Q: The target is a bacterial chorismate mutase: MAATSIDPVIKHYREQISENDLKILEALNKRVKLVKSLKDYKEAQGLSFYDAAQEDWVVTYLCRANRGPLSNEGLREIYSSILQVVKREAVALGEQSEQ

The starting design is an 82-residue minibinder: GSSRRISRAEMLSFKDAALELVRKYAASESPSTIRRSLRLVARVVDRIYAEAGGDAKKFLRLMYNPGETVANIIRAVRAALQ

The predicted pose of the binder on its target:
Amino acid sequence: MAATSIDPVIKHYREQISENDLKILEALNKRVKLVKSLKDYKEAQGLSFYDAAQEDWVVTYLCRANRGPLSNEGLREIYSSILQVVKREAVALGEQSEQ
Amino acid sequence: GSSRRISRAEMLSFKDAALELVRKYAASESPSTIRRSLRLVARVVDRIYAEAGGDAKKFLRLMYNPGETVANIIRAVRAALQ
């Protein structure tokens, strides 16, 4: 049975997970665009784009808002990576438009 | 679910987190800057709590505002005290 076809319950959950993965992807790309726009605006205003306290607040805020089941430890790990990667990508986009 | 209410205990949890962040990022500032920054952050959280009127979604949205973050408050206080 399982060797020749996917269990319908398993298929159902895999489909839901894949739909959610596409939403996560869309949100990450939107975050890159928004951070790039913020970076451009802050730099036009003569402000530093990088703000360690603001990044710390984002993680702290999300952990306090978190109602699970994702643990705060897991959330910190994921969001620290998101903040680092998105910041790097927003910088790279700025460098591309200057060339 | 339904519209979730924000309790005073939850608000105080967010306030305590914000005040802890002030102490972390203002640790090398003058005592006047530290005290005023703590006071301002506490007032900002109280204002947001009152404005939210018990609505958790609105409270959370207002608390995320980058323009009134701990970092911005410390910078503004330091600048005002120069």
């Amino acid at each position: 049975m399982a060797a020749t076809s996917i269990d319908p319950v398993i298929k159902h959950y895999r489909e839901q997970i894949s739909e959610n993965d596409l939403k996560i992807l869309e949100a990450l790309n939107k975050r890159v665009k928004l951070v790039k726009s913020l970076k451009d605006y802050k730099e036009a205003q003569g402000l530093s784009f990088y703000d360690a306290a603001q990044e710390d607040w984002v993680v702290t805020y999300l952990c306090r808002a978190n109602r699970g089941p994702l643990s705060n430890e897991g959330l910190r790990e994921i969001y620290s990576s998101i903040l680092q990667v998105v910041k790097r990508e927003a910088v790279a986009l700025g460098e591309q438009s200057e060339q | 679910g339904s519209s979730r209410r924000i309790s005073r205990a939850e608000m105080l949890s967010f306030k305590d987190a914000a005040l802890e962040l002030v102490r972390k990022y203002a640790a090398s500032e003058s005592p006047s800057t530290i005290r005023r920054s703590l006071r301002l952050v506490a007032r900002v959280v109280d204002r947001i709590y009152a404005e939210a009127g018990g609505d958790a979604k609105k409270f959370l949205r207002l608390m995320y505002n980058p323009g009134e973050t701990v970092a911005n408050i410390i910078r503004a206080v330091r600048a005002a005290l120069q």

Where do they meet?

A: The binder's first and third helices cover a mostly helical target surface, where aromatic Trp57 and Tyr61 lie between acidic Asp56 and basic Arg64. All structures and binding outcomes here are computed, not measured.

Q: I'll give mutations in the binder and their contacts on the target. Is glutamate 20 to glutamine with tyrosine 25 to phenylalanine likely to hurt? Glu20 grazes Arg64; Tyr25 rests against Ala52, Ala53 and Asp56, hydrogen-bonding to the last.

A: No, predicted binding stays about the same, so the parent, our best design so far, stands. Gln20 makes no lasting contact, while Phe25 keeps the packing, suggesting the hydroxyl is dispensable.

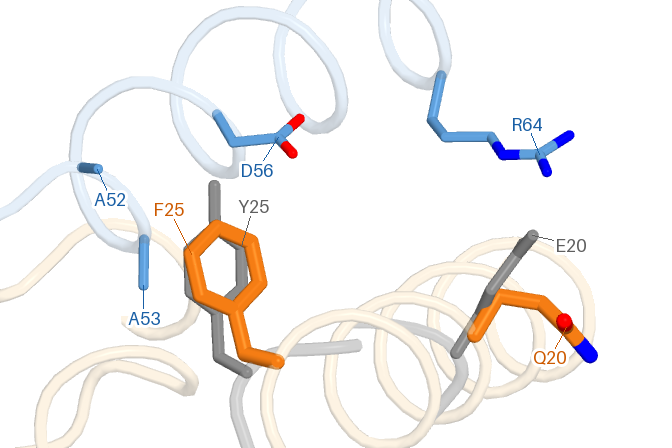
Tyrosine 25 to phenylalanine and glutamate 20 to glutamine (old side chains gray, new orange), with target Ala52, Ala53, Asp56 and Arg64 in blue. Dashes in these pictures mark polar contacts in a single prediction; the discussion ignores those that don't recur across predictions.

Q: Does alanine 17 to aspartate with methionine 63 to tyrosine strengthen or weaken the complex? Ala17 touches Arg64; Met63 touches Trp57 and Tyr61, with a backbone hydrogen bond to Trp57.

A: It greatly weakens the modelled complex, leaving no reliable placement. Added charge or bulk may not fit here.

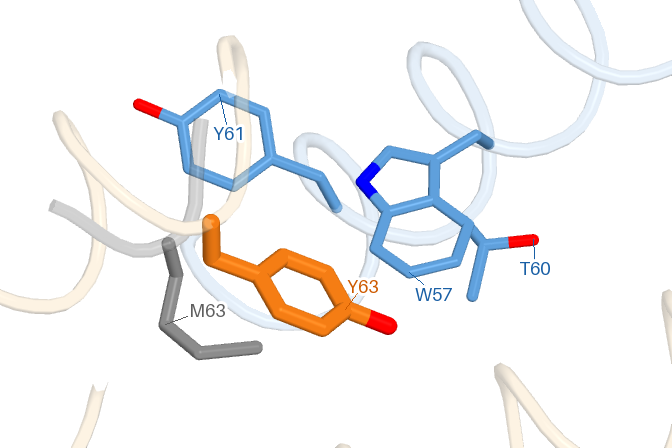
Methionine 63 to tyrosine, beside target Trp57, Thr60 and Tyr61.

Q: What's the likely effect of phenylalanine 14 to glutamine with leucine 21 to histidine? Phe14 lies against Tyr61, Arg64 and Ala65, and Leu21 against Asp56 and Trp57.

A: A large predicted loss in binding, with no trustworthy structure. Both side chains become more polar, which probably suits this aromatic patch poorly.

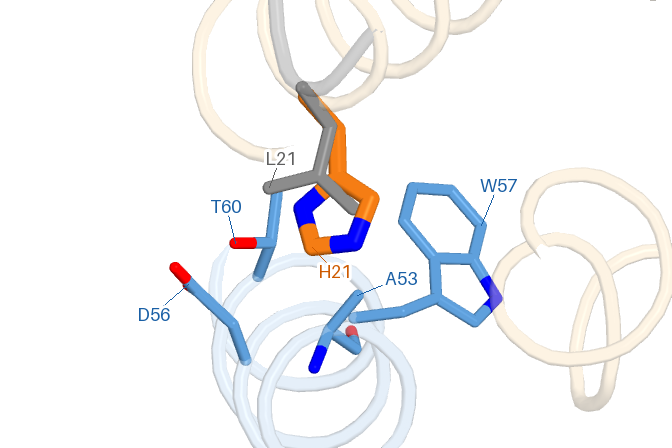
Leucine 21 to histidine, overlaid on the parent's pose, with target Ala53, Asp56, Trp57 and Thr60.

Q: Would phenylalanine 14 to leucine with arginine 61 to lysine hurt? Phe14 has those same contacts, and binder Arg61 just brushes target Tyr61.

A: Yes, predicted binding falls, and the binder's placement is uncertain. Losing the ring seems the likelier cause, since lysine preserves the charge at a marginal contact.

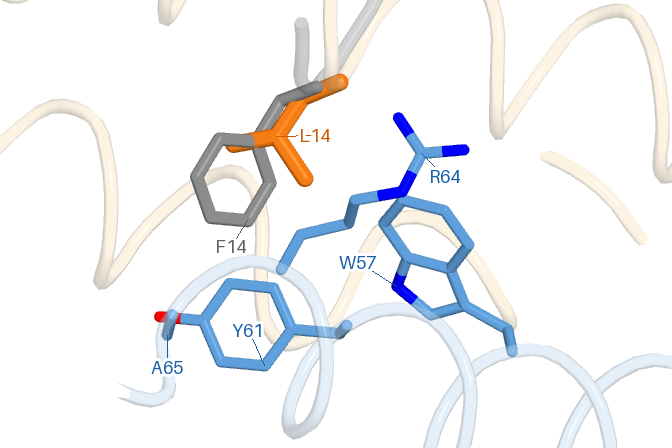
Phenylalanine 14 to leucine, near target Trp57, Tyr61, Arg64 and Ala65.

Q: Lys24 forms a salt bridge with Asp56, and Ala71 grazes Asp51 and Ala53. Does lysine 24 to glutamate with alanine 71 to glutamine strengthen or weaken binding?

A: Neither, in the prediction, so the parent stays. Glu24 puts a like charge near Asp56, and binder Leu21 loses that contact. Gln71 meets Ala53, however, and binder Tyr25 and Tyr64 gain hydrogen bonds, which may compensate.

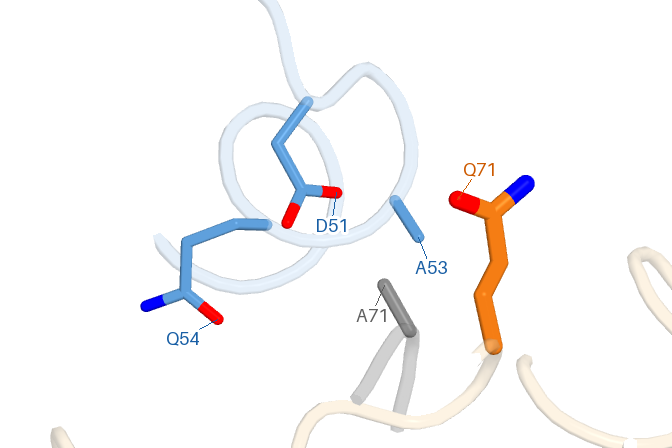
Alanine 71 to glutamine, with target Asp51, Ala53 and Gln54.

Q: What should I expect from tyrosine 25 to leucine with arginine 75 to glutamate? Tyr25 covers Ala52, Ala53 and Asp56; Arg75 has no consistent partner.

A: A predicted loss, without a dependable pose. Since phenylalanine is tolerated at 25, a flat ring may matter there, though the charge reversal could contribute.

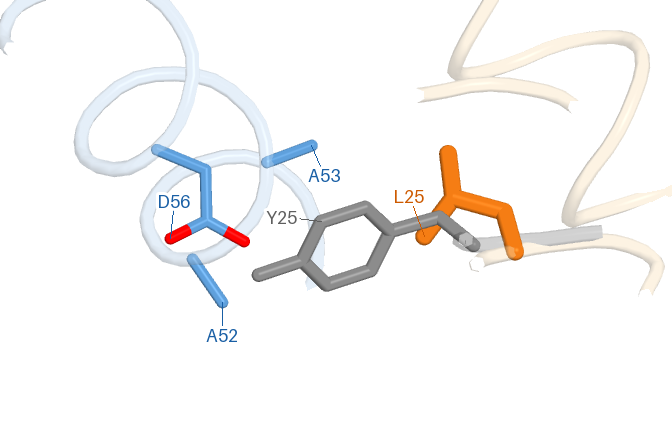
Tyrosine 25 to leucine, beside target Ala52, Ala53 and Asp56.

Q: Is phenylalanine 14 to tryptophan with leucine 21 to methionine likely to hurt? Again, Phe14 contacts Tyr61, Arg64 and Ala65, and Leu21 contacts Asp56 and Trp57.

A: No, it is predicted to help, and this becomes the parent. Trp14 spans Trp57, Tyr61 and Arg64, while Met21 keeps leucine's partners. Binder Ala17 now reaches Trp57, although Leu60 and Met63 stop packing against Tyr61. The larger ring plausibly covers the aromatic patch better, but this step doesn't separate the mutations.

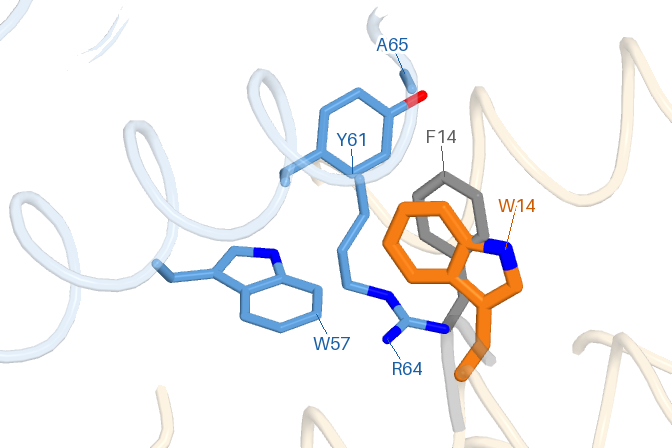
Phenylalanine 14 to tryptophan, among target Trp57, Tyr61, Arg64 and Ala65.

Q: Does alanine 17 to leucine with lysine 24 to methionine strengthen or weaken this parent? Ala17 sits against Trp57 and Arg64, and Lys24 pairs with Asp56.

A: It weakens predicted binding. Leu17 touches Thr60 and Arg64 but not Trp57, Met24 hardly reaches Asp56, and binder Ser13 loses its backbone hydrogen bond to Arg64. Crowding or the missing salt bridge may outweigh new hydrogen bonds from binder Tyr25.

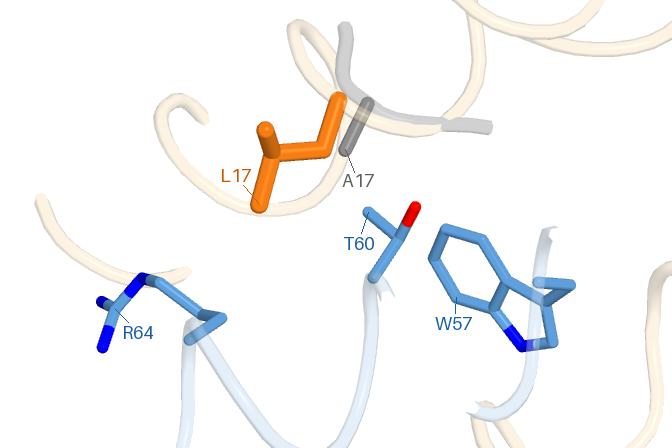
Alanine 17 to leucine, with target Trp57, Thr60 and Arg64.

Q: What's the likely effect of leucine 60 to methionine with alanine 71 to phenylalanine? Leu60 has a backbone hydrogen bond to Tyr61; Ala71 skims Asp51 and Ala53.

A: No real change is predicted, and neither is kept. Met60 retains the bond and adds packing against Tyr61, and Phe71 leans on Ala53. Extra nonpolar contact here apparently adds little.

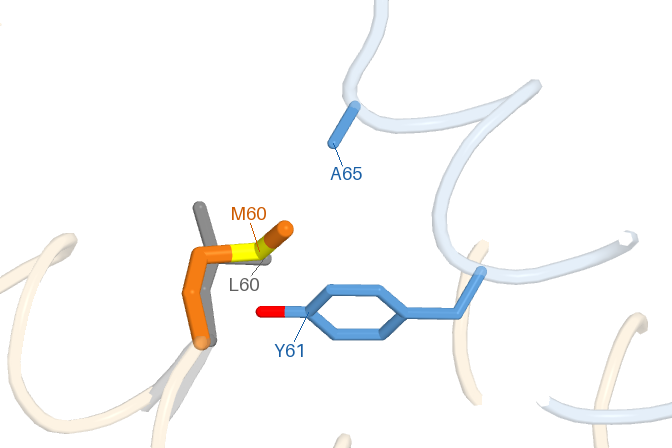
Leucine 60 to methionine, near target Tyr61 and Ala65.

Q: Would serine 13 to threonine with tyrosine 64 to phenylalanine hurt? Ser13 makes backbone and side-chain hydrogen bonds with target Arg64; binder Tyr64 lies against Val58 and Tyr61.

A: No, the modelled interaction is about as strong, and the parent stays. Thr13 keeps the side-chain bond and Phe64 the packing, so the ring seems sufficient at 64.

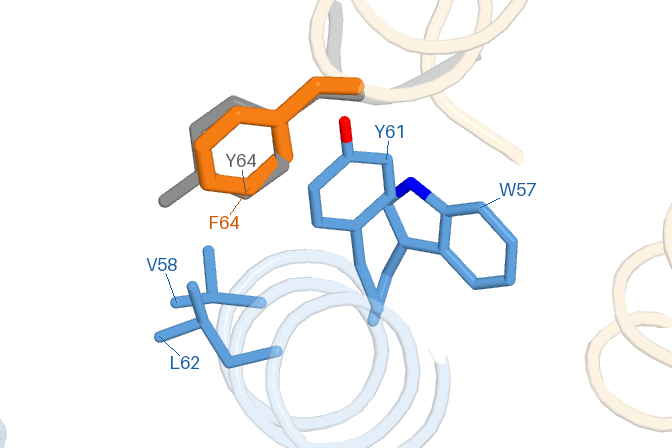
Tyrosine 64 to phenylalanine, with target Trp57, Val58, Tyr61 and Leu62.

Q: Does alanine 17 to valine with lysine 24 to glutamine strengthen or weaken things? Ala17 still touches Trp57 and Arg64, and Lys24 still bridges to Asp56.

A: Predicted binding weakens sharply, and no convincing pose emerges. An earlier step tolerates even charge reversal at 24, so branched valine crowding position 17 is the likelier explanation.

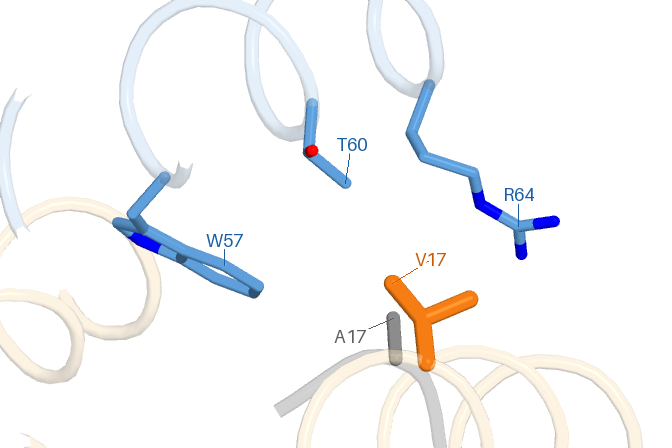
Alanine 17 to valine, beside target Trp57, Thr60 and Arg64.

Q: What about tryptophan 14 to phenylalanine with alanine 18 to isoleucine? Trp14 covers Trp57, Tyr61 and Arg64, while Ala18 only brushes Trp57.

A: A loss in binding is expected. Phe14 keeps those partners and adds Ala65, and Ile18 meets Trp57, so the local contacts don't explain it. Farther away, binder Thr69 loses Asp51 and Gln54, perhaps because the binder shifts.

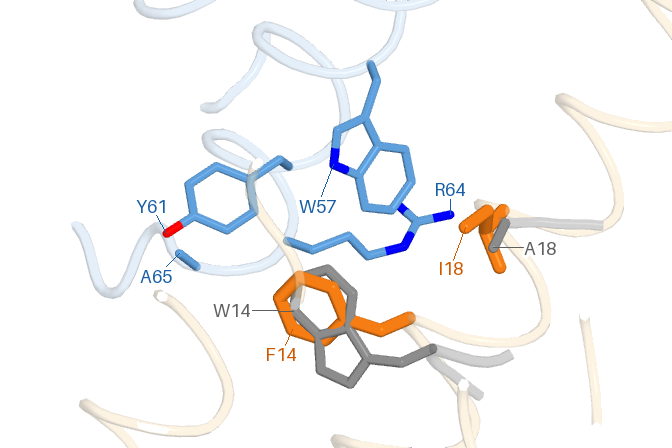
Tryptophan 14 to phenylalanine and alanine 18 to isoleucine, with target Trp57, Tyr61, Arg64 and Ala65.

Q: Is proline 66 to methionine with alanine 71 to threonine likely to hurt? Pro66 has no stable target contact, and Ala71 grazes Asp51 and Ala53.

A: No, predicted binding improves, making this the parent. Met66 settles against Trp57, and Thr71 hydrogen-bonds to Asp51. Binder Tyr64 gains backbone hydrogen bonds to Gln54 and Trp57, and Leu60 packs against Tyr61 again, while Thr69 lets go of Asp51 and Gln54. Either new side chain could help, as could removing a helical proline.

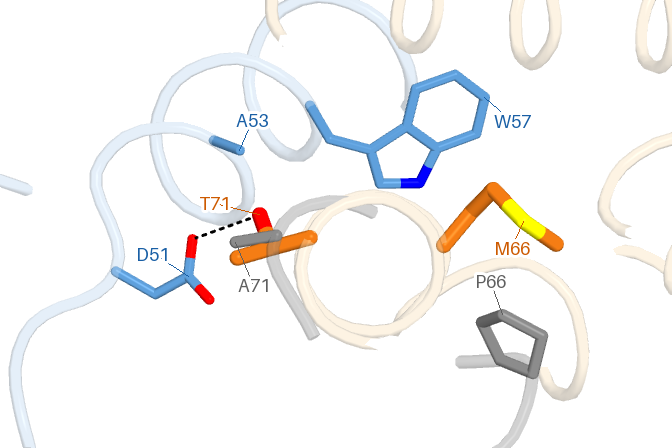
Alanine 71 to threonine and proline 66 to methionine, with target Asp51, Ala53 and Trp57.

Q: Does serine 13 to aspartate with methionine 21 to leucine strengthen or weaken the complex? Ser13 hydrogen-bonds to Arg64; Met21 now contacts Ala53 and Trp57.

A: Neither, as modelled, so the parent remains. Asp13 keeps only the backbone bond, forming no salt bridge. Leu21 touches Asp56 and Trp57, apparently an adequate nonpolar substitute.

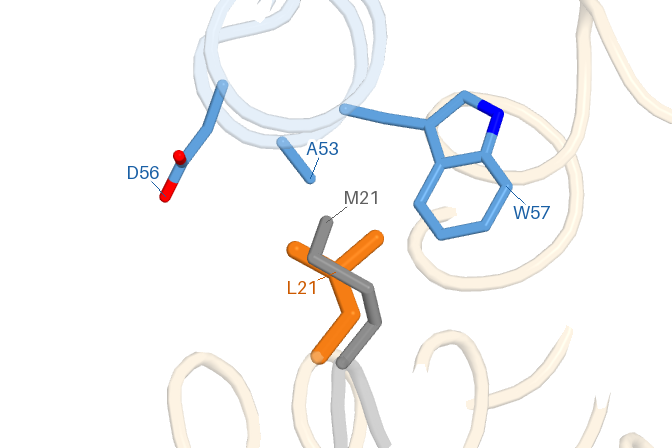
Methionine 21 to leucine, near target Ala53, Asp56 and Trp57.

Q: What's the likely effect of serine 13 to aspartate with threonine 71 to serine? The old residues hydrogen-bond to Arg64 and Asp51, respectively.

A: Little change in computed binding, and neither is adopted. Asp13 again holds the backbone bond, and Ser71 still bonds to Asp51, suggesting threonine's methyl group matters little.

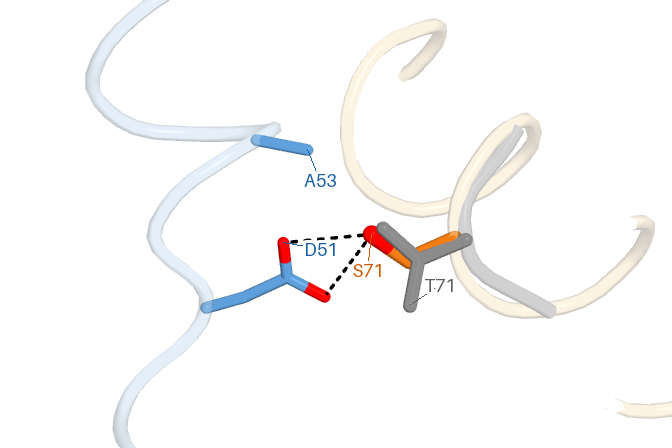
Threonine 71 to serine, beside target Asp51 and Ala53.

Q: Would methionine 21 to leucine with threonine 71 to serine hurt? Met21 rests on Ala53 and Trp57, and Thr71 bonds to Asp51.

A: No, predicted binding is about level, and the parent stands. Leu21 contacts Asp56 and Trp57, and Ser71 keeps the hydrogen bond, so both probably preserve the relevant chemistry.

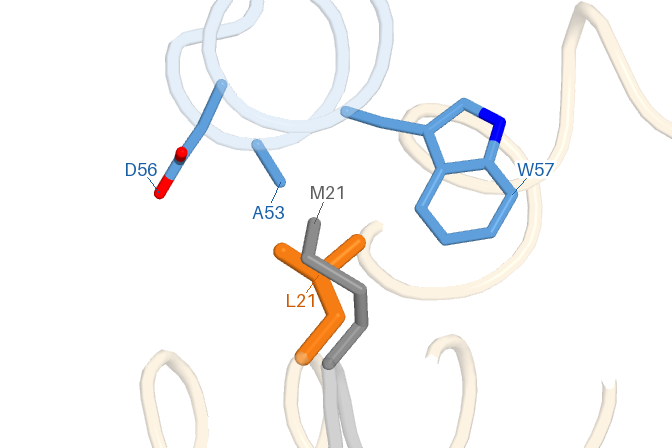
Methionine 21 to leucine, with target Ala53, Asp56 and Trp57.

Q: Which design comes out best overall?

A: The one carrying Trp14, Met21, Met66 and Thr71, predicted to bind far better than the start: GSSRRISRAEMLSWKDAALEMVRKYAASESPSTIRRSLRLVARVVDRIYAEAGGDAKKFLRLMYNMGETVTNIIRAVRAALQ

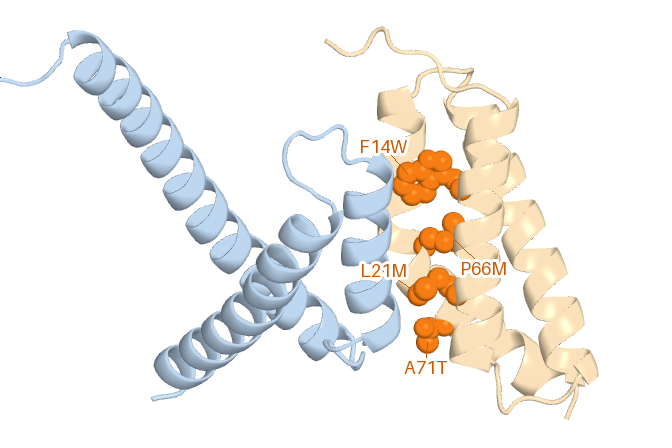
The final complex, with the target pale blue, the binder pale orange and side chains that differ from the start as orange spheres.

Q: So what does this target want from a binder?

A: The predictions favor nonpolar cover over target Trp57 and Tyr61, edged with hydrogen bonds. On the binder, that means a large aromatic at 14, methionine or leucine at 21, methionines at 63 and 66, and tyrosine or phenylalanine at 25 and 64. Threonine or serine at 71 reaches target Asp51. Position 13 bonds to target Arg64 and Lys24 pairs with target Asp56, though both tolerate some change. Binder Glu68 also forms a salt bridge with target Lys42, whose importance is untested.

They disfavor anything larger than alanine at 17, losing the ring at 14 or 25, polar replacements at 14 and 21, and possibly added bulk at 18 or 63. Because the mutations all come in pairs, each single-position preference remains an inference.